# Designing a minibinder against a TetR family regulator

The target is a TetR family transcriptional regulator from Xenorhabdus thuongxuanensis.

Target sequence: MKQAKTAKVAIELLMYDSAKRLAQPDKPSGCMLITATMNGSKQIEEVYHNVQEKRQNYQAILLKRMQQGIDDGDIAPDAPIHAMVDFYITVINGLTIQACDGANLDRLNQVIFNAIQAWPIFNGSIAH

Starting binder: SSYLFKALAYIYAMGPDEDTIEIAEQLLDALYANADKFGEEEYKAFEKMAKQYIKRSEKNIKEEENQ

The two are predicted to dock like this:
């Protein structure tokens, strides 16, 4: 996780950096015919578990950064940080799928821009 | 089937770091162990992308260590 002044900036950088990596010329992309022939492979099951563990750790790191934002005062103490993490992780997962479907960096960045506009909704529960 | 490409896309989004390099190496192992289940073009494309990911990721980590 890159050090940032606020949790909002941290998630912005995370999402834009993810989109840049997903848009690299050698990214996993293209039309893939889906087959079930590899179901039950020991190697595939091992990779699946390791990828899932990495994704869970990734979510935990983001949740920890959101908690730090509460501790630092840039996130409201009653902000729904678990829902915030779920939302932005969902966005990143969607960026991953769209990149595999051929979306270019400009399209991914537009999704991120719109997702960032949701931040005040989460934090607006404090702006009374 | 297509899970290997999806997994590779996930580590592109989450990395690079030592964990994502290890996952990429495991993806190559899965490819080699199941080579007969891939079309020739899919096999070559996946192998190339995974190897390039490892090489680029190792370079990026080394550059970050030198900051």
């Amino acid at each position: 996780m890159k050090q940032a002044k606020t949790a909002k900036v941290a998630i912005e950088l995370l999402m834009y950096d993810s989109a840049k990596r997903l848009a690299q010329p050698d990214k996993p992309s293209g039309c893939m015919l889906i087959t079930a022939t590899m179901n039950g492979s020991k190697q595939i099951e091992e990779v699946y578990h390791n990828v899932q563990e990495k994704r869970q750790n990734y979510q935990a790191i983001l949740l920890k950064r959101m908690q730090q934002g509460i501790d630092d005062g840039d996130i409201a103490p009653d902000a729904p940080i678990h829902a915030m993490v779920d939302f932005y992780i969902t966005v990143i997962n969607g960026l991953t799928i769209q990149a595999c479907d051929g979306a270019n960096l400009d399209r991914l960045n537009q999704v991120i821009f719109n997702a960032i506009q949701a931040w005040p909704i989460f934090n607006g529960s404090i702006a009374h | 089937s297509s899970y290997l490409f999806k997994a590779l896309a996930y580590i592109y989004a989450m990395g690079p770091d030592e964990d994502t390099i290890e996952i990429a190496e495991q993806l190559l192992d899965a490819l080699y162990a199941n080579a007969d289940k891939f079309g020739e073009e899919e096999y070559k494309a996946f192998e190339k992308m995974a190897k390039q990911y490892i090489k680029r990721s190792e370079k990026n980590i080394k550059e970050e260590e030198n900051q």

All structures and interface outcomes here are computed predictions, not measurements.

## Step 1

Problem: The binder's Ala45, in helix 3, has no consistent target contact. What does changing alanine 45 to phenylalanine do?

Solution: The modelled interface deteriorates, and the starting design stays. The variant cannot be placed reliably, so contacts offer no explanation.

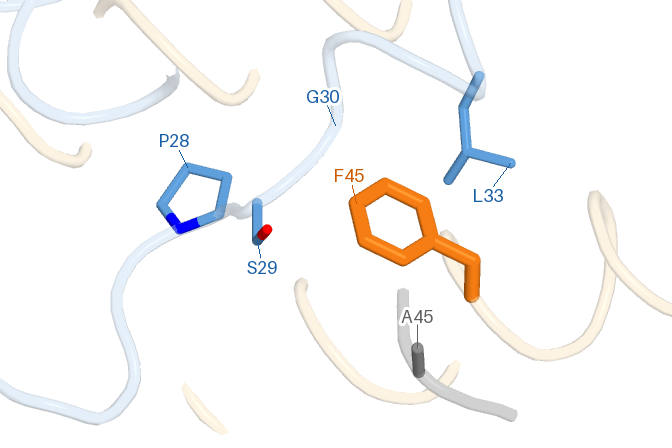
Alanine 45 to phenylalanine near the target's Pro28 and Leu33, with the old side chain gray, the new one orange and target residues blue. Dashes in these pictures mark polar contacts in a single prediction; the text follows the consensus of the predictions, so the two can differ.

## Step 2

Problem: The binder's Met14 rests against the target's Lys54, Arg55 and Tyr58, while its Gly15 backbone hydrogen-bonds to the target's Arg21. What follows from methionine 14 to glutamine with glycine 15 to aspartate?

Solution: The pair underperforms in silico and is dropped. Its pose is uncertain, but losing hydrophobic packing or glycine's flexibility in the loop could be responsible.

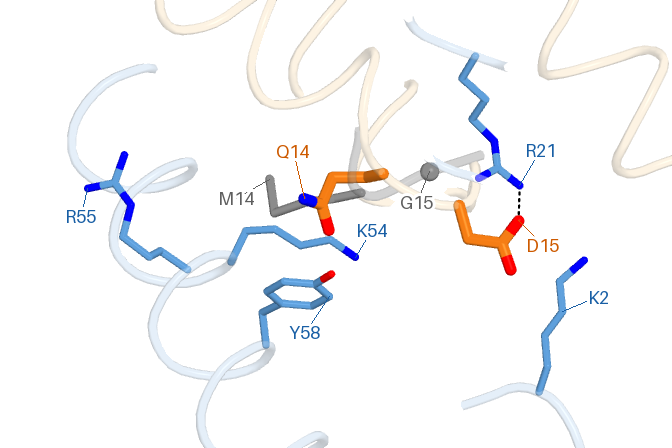
Methionine 14 to glutamine and glycine 15 to aspartate, with the target's Arg21, Lys54, Arg55 and Tyr58.

## Step 3

Problem: The binder's Ser1 grazes the target's Ile34, Thr35, Ala36 and Met38, and its Tyr3 lies against the target's Tyr48. How do serine 1 to proline and tyrosine 3 to methionine fare?

Solution: They underperform in silico, and neither is kept. No dependable pose emerges, leaving the cause open.

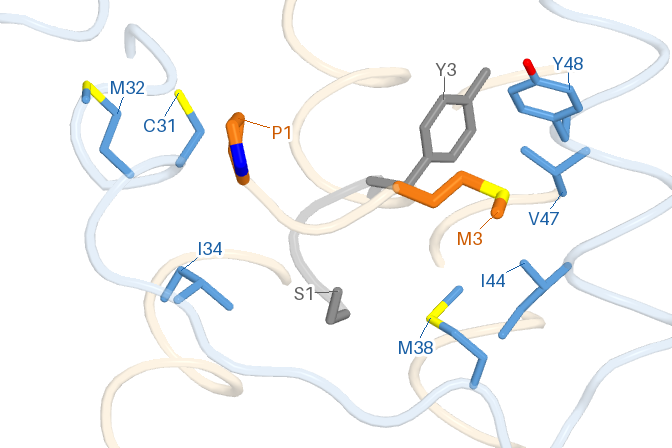
Serine 1 to proline and tyrosine 3 to methionine, near the target's Ile34, Met38 and Tyr48.

## Step 4

Problem: The binder's Ala9, in helix 1, touches the target's Pro28, while its Phe46 has no lasting target contact. What about alanine 9 to methionine with phenylalanine 46 to isoleucine?

Solution: The modelled interface improves greatly, making this the best design so far. Met9 reaches the target's Lys27, Ala99 and Cys100, while Ile46 stays off the interface. Methionine plausibly fills space that alanine cannot, although the paired replacements prevent assigning credit.

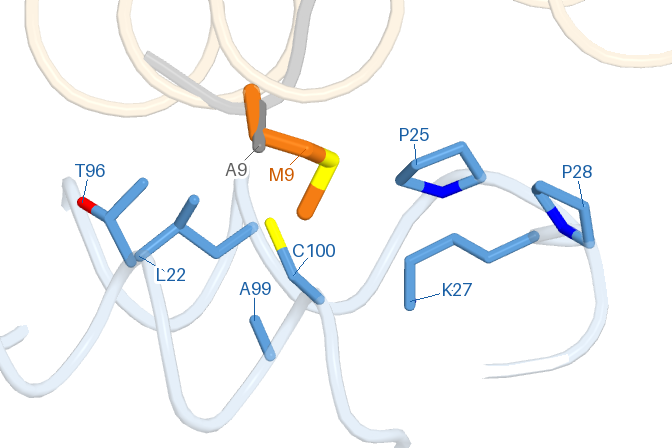
Alanine 9 to methionine among the target's Lys27, Pro28, Ala99 and Cys100.

## Step 5

Problem: The binder's Glu41 brushes the target's Ser29, and its Arg56 hydrogen-bonds to the target's Gln24. What comes of glutamate 41 to serine with arginine 56 to tyrosine?

Solution: The variant underperforms in silico and is set aside. Ser41 makes no regular contact, and Tyr56 leans on the target's Arg21, which loses its hydrogen bond to the binder's Gly15. That disturbance may contribute.

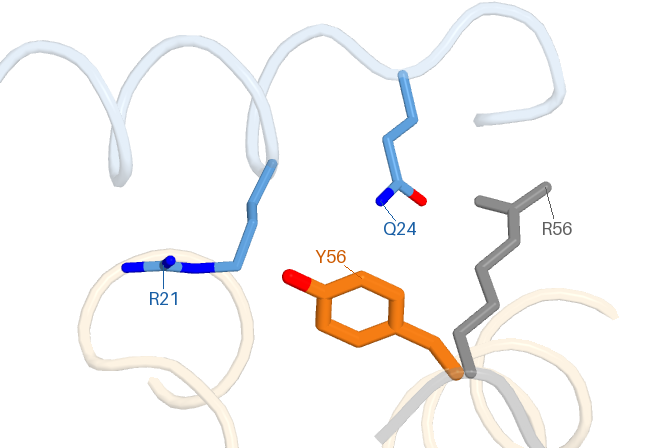
Arginine 56 to tyrosine beside the target's Arg21 and Gln24.

## Step 6

Problem: The binder's Lys48, in helix 3, forms a salt bridge with the target's Asp26. What does the charge reversal lysine 48 to glutamate do?

Solution: The modelled interface is essentially unchanged, and lysine stays. Glu48 has no stable target contact, suggesting that the bridge adds little, as is common where water competes for charges.

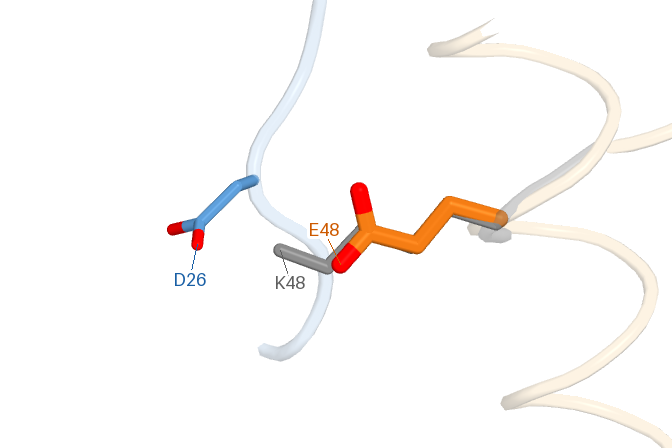
Lysine 48 to glutamate, with the target's Asp26.

## Step 7

Problem: The binder's Ala7, in helix 1, only just reaches the target's Val47, Tyr48 and Val51. How does alanine 7 to leucine fare?

Solution: It outperforms the best design so far in silico and is carried forward. Leu7 settles against all three residues, so its larger nonpolar side chain probably fills a gap over this hydrophobic patch.

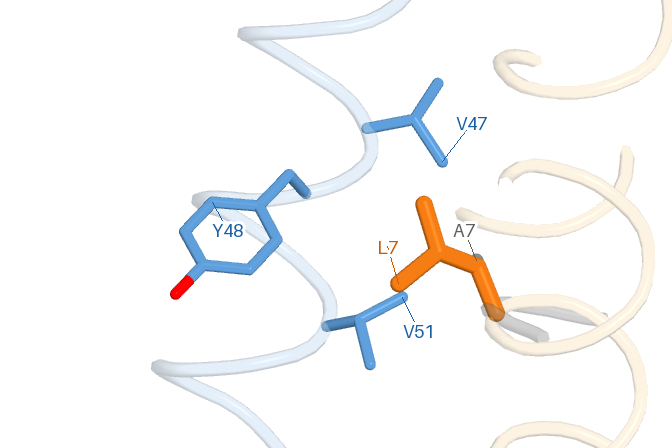
Alanine 7 to leucine, with the target's Val47, Tyr48 and Val51.

## Step 8

Problem: The binder's Phe5 contacts the target's Lys27, Pro28 and Cys100, and its Ala45 now touches that same proline. What happens with phenylalanine 5 to arginine and alanine 45 to phenylalanine?

Solution: The modelled interface improves, and both are kept. Arg5 retains the target's Pro28 and Cys100 as contacts and hydrogen-bonds to the latter's backbone. Phe45 covers the target's Asp26, Lys27, Pro28 and Met32. Because Phe45 alone underperforms in step 1, any benefit from covering this loop seems to depend on Arg5 or the intervening replacements.

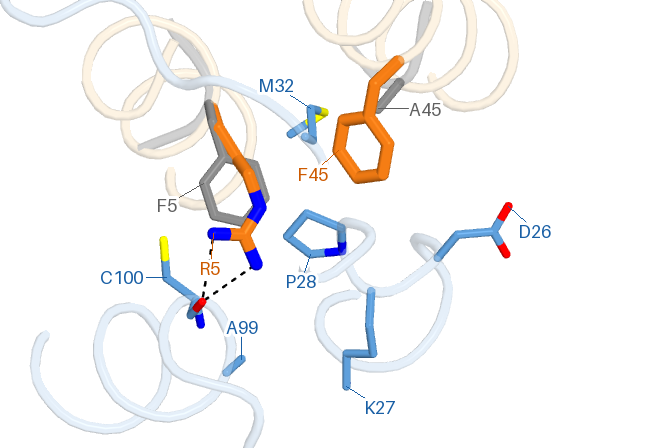
Phenylalanine 5 to arginine and alanine 45 to phenylalanine, around the target's Asp26, Pro28, Met32 and Cys100.

## Step 9

Problem: The binder's Arg5 touches the target's Pro28 and Cys100, hydrogen-bonding to the cysteine's backbone. What does arginine 5 to histidine change?

Solution: The two perform about equally in silico, so arginine remains. His5 touches both residues without the hydrogen bond, which suggests that this bond is dispensable.

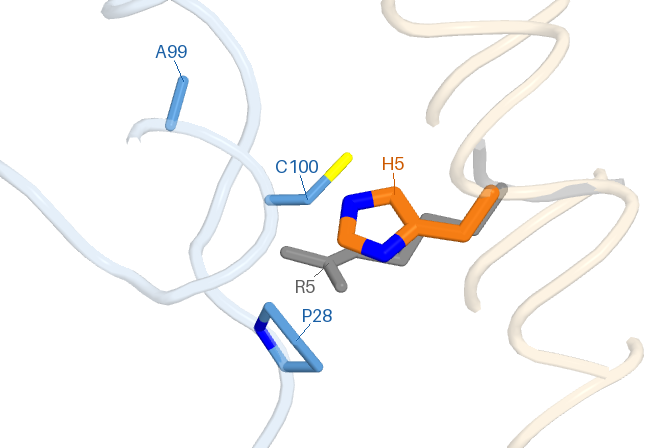
Arginine 5 to histidine near the target's Pro28, Ala99 and Cys100.

## Step 10

Problem: The binder's Leu4 meets the target's Ile44, and its Ile23, in helix 2, lies against the target's Asn50, Val51 and Lys54. What about leucine 4 to methionine with isoleucine 23 to tyrosine?

Solution: The modelled interface deteriorates sharply, and the pair is discarded. Tyrosine may be too bulky against the target helix, but without a trustworthy pose this is conjecture.

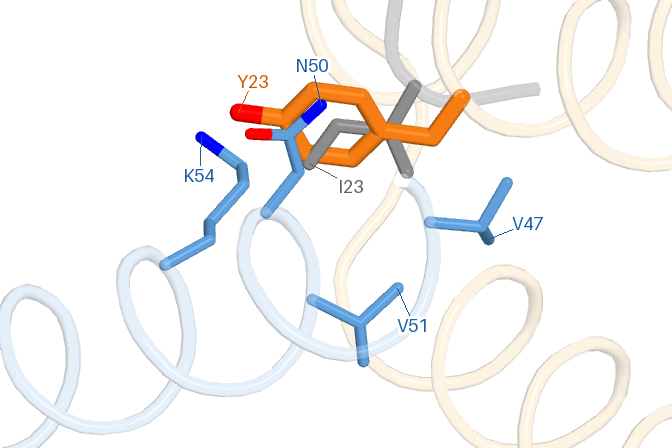
Isoleucine 23 to tyrosine, with the target's Asn50, Val51 and Lys54.

## Step 11

Problem: The binder's Ala33 skims the target's Gln43, and its Arg56 rests on the target's Gln24. How do alanine 33 to asparagine and arginine 56 to proline fare?

Solution: They underperform by a wide margin in silico and are dropped. Asn33 hydrogen-bonds to the target's Gln43, but Pro56 loses contact, and the binder's Arg5 no longer nestles against the target's Pro28 and Cys100. Proline may distort helix 3 and shift the binder.

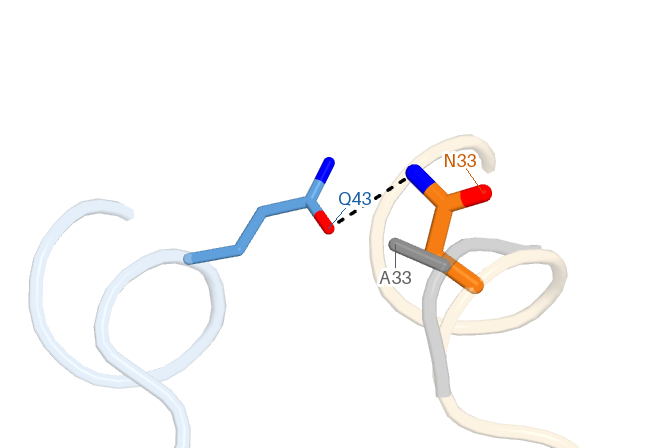
Alanine 33 to asparagine beside the target's Gln43.

## Step 12

Problem: The binder's Ser1 lightly touches the target's Ile34 and Thr35, and its loop residue Asp17 forms a salt bridge with the target's Lys54. What follows from serine 1 to alanine with aspartate 17 to arginine?

Solution: The modelled interface deteriorates greatly, and neither is kept. The pose is unreliable, though repulsion between the new arginine and the target's Lys54 is a plausible cause.

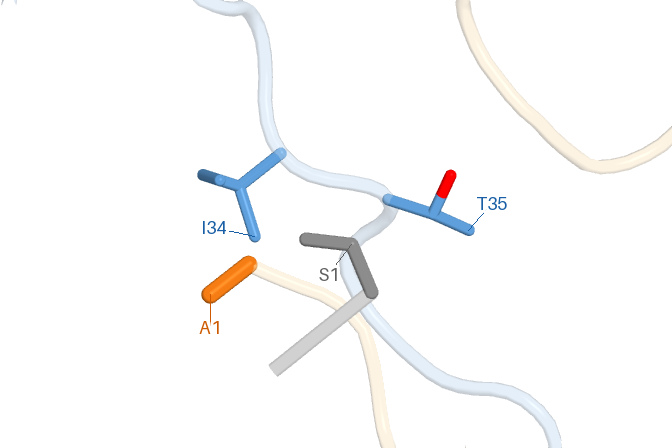
Serine 1 to alanine near the target's Ile34 and Thr35, with the variant laid onto the earlier design's pose.

## Step 13

Problem: The binder's Arg5 contacts the target's Pro28 and Cys100, while its Ala33 scarcely meets the target's Gln43. What do arginine 5 to tyrosine and alanine 33 to glycine do?

Solution: The variant underperforms in silico and is not adopted. Tyr5 adds the target's Leu33 to those contacts, and Gly33 remains marginal. The hydrogen bond to the target's Cys100 disappears, but histidine loses it harmlessly, so tyrosine's bulk or glycine loosening helix 2 seems a likelier cause.

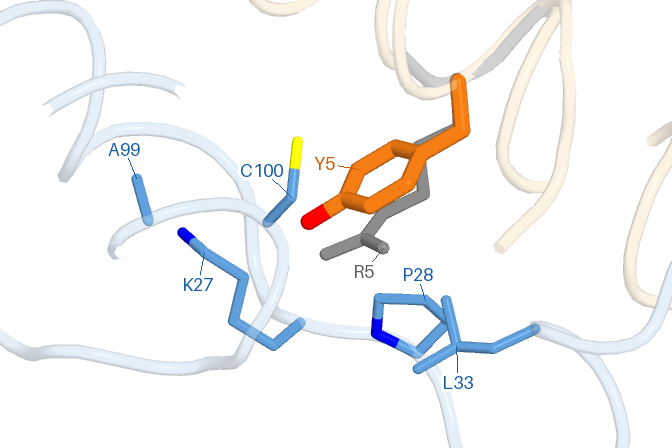
Arginine 5 to tyrosine among the target's Pro28, Leu33 and Cys100.

## Step 14

Problem: The binder's Met9 sits against the target's Leu22, Ala99 and Cys100, and its Lys37 backbone hydrogen-bonds to the target's Thr35. What about methionine 9 to aspartate with lysine 37 to glutamine?

Solution: The modelled interface deteriorates markedly, and both are rejected. Asp9 forms a salt bridge with the target's Lys27 and touches its Thr96, while Gln37 meets the target's Met38. The new bridge probably cannot repay the loss of methionine's hydrophobic packing.

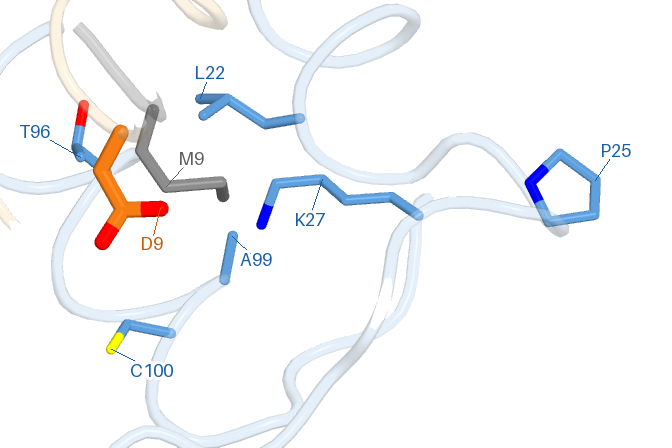
Methionine 9 to aspartate, with the target's Leu22, Lys27, Thr96 and Cys100.

## Step 15

Problem: The binder's Leu7 now lies against the target's Tyr48 and Val51. What does leucine 7 to alanine do in this setting?

Solution: It underperforms heavily in silico, so leucine stays. Ala7 holds on to the target's Val51 but loses its Tyr48. Together with step 7, this points to a need for nonpolar bulk here.

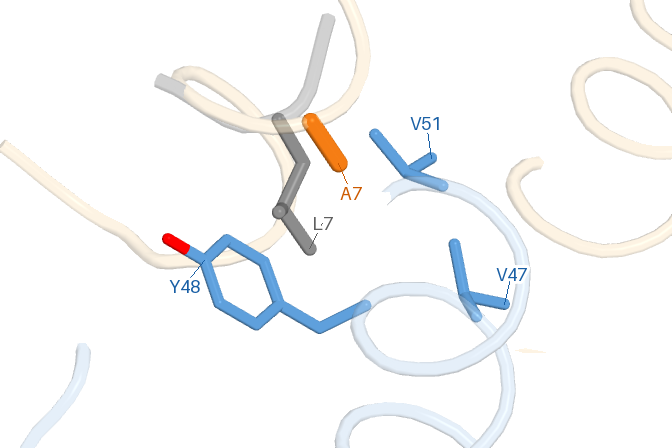
Leucine 7 to alanine beside the target's Val47, Tyr48 and Val51.

## Step 16

Problem: The binder's Glu42 contacts the target's Met32, Ile34 and Thr35, hydrogen-bonding to the threonine, and its Arg56 touches the target's Gln24. How do glutamate 42 to tyrosine and arginine 56 to asparagine fare?

Solution: The modelled interface holds level, and the best design so far stands. Tyr42 keeps only the target's Met32, and Asn56 hardly reaches the target's Gln24. The lost contacts may be minor, unless the replacements offset each other.

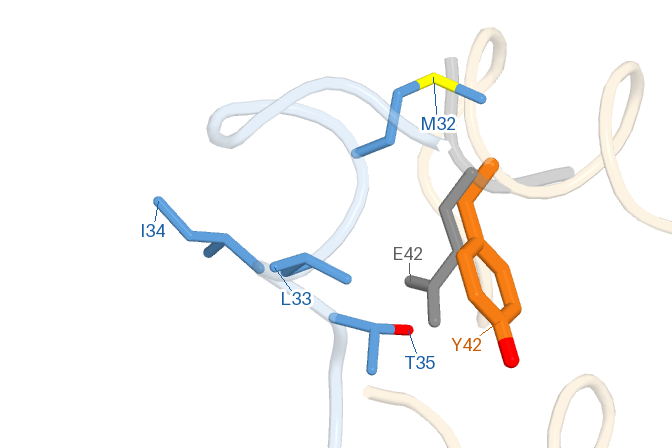
Glutamate 42 to tyrosine near the target's Met32, Ile34 and Thr35.

## Step 17

Problem: The binder's Leu4, in helix 1, presses against the target's Ile44. What comes of leucine 4 to arginine?

Solution: The modelled interface deteriorates severely, and leucine is retained. Arg4 instead meets the target's Ile34 and Tyr48, while the binder's Tyr3 and Arg5 lose contacts. A long, charged side chain on this nonpolar surface probably displaces helix 1.

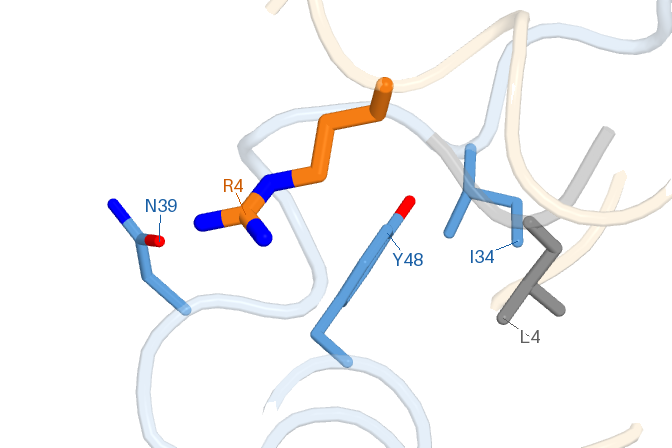
Leucine 4 to arginine near the target's Ile34, Asn39 and Tyr48, with the old binder laid onto the new pose.

## What this target wants from a binder

The best design overall comes from step 8 and far outperforms the start in silico, with a confidently predicted interface. Its new residues are Arg5, Leu7, Met9, Phe45 and Ile46.

Final binder: SSYLRKLLMYIYAMGPDEDTIEIAEQLLDALYANADKFGEEEYKFIEKMAKQYIKRSEKNIKEEENQ

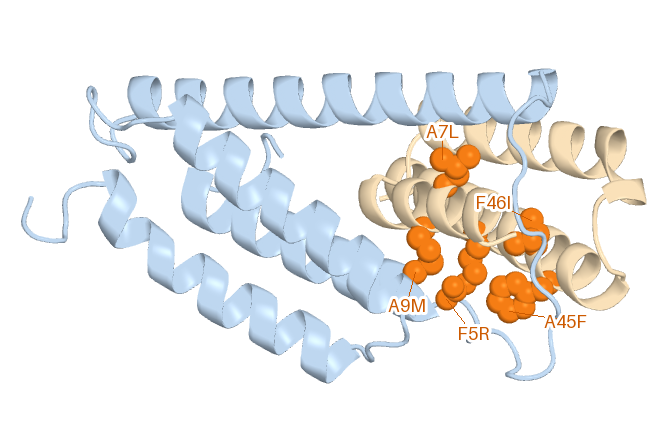
The final complex, with the target pale blue, the binder pale orange and side chains that differ from the start as orange spheres.

The predictions favor a nonpolar face on the binder's helix 1: leucine 4 against the target's Ile44, leucine 7 against its Tyr48 and Val51, and probably methionine 9 against its Leu22, Ala99 and Cys100. They also favor arginine or histidine at binder position 5 in combination with phenylalanine 45, both near the target's Pro28.

Paired replacements give weaker support for keeping the binder's Tyr3, Met14 and Ile23 for packing, its flexible Gly15 by the target's Arg21, and its acidic Asp17 opposite the target's Lys54. Binder positions 42 and 48 appear tolerant. The predictions disfavor arginine at 4 and alanine at 7 and, less certainly, aspartate at 9, tyrosine at 23, positive charge at 17, and helix-breaking residues at 33 and 56.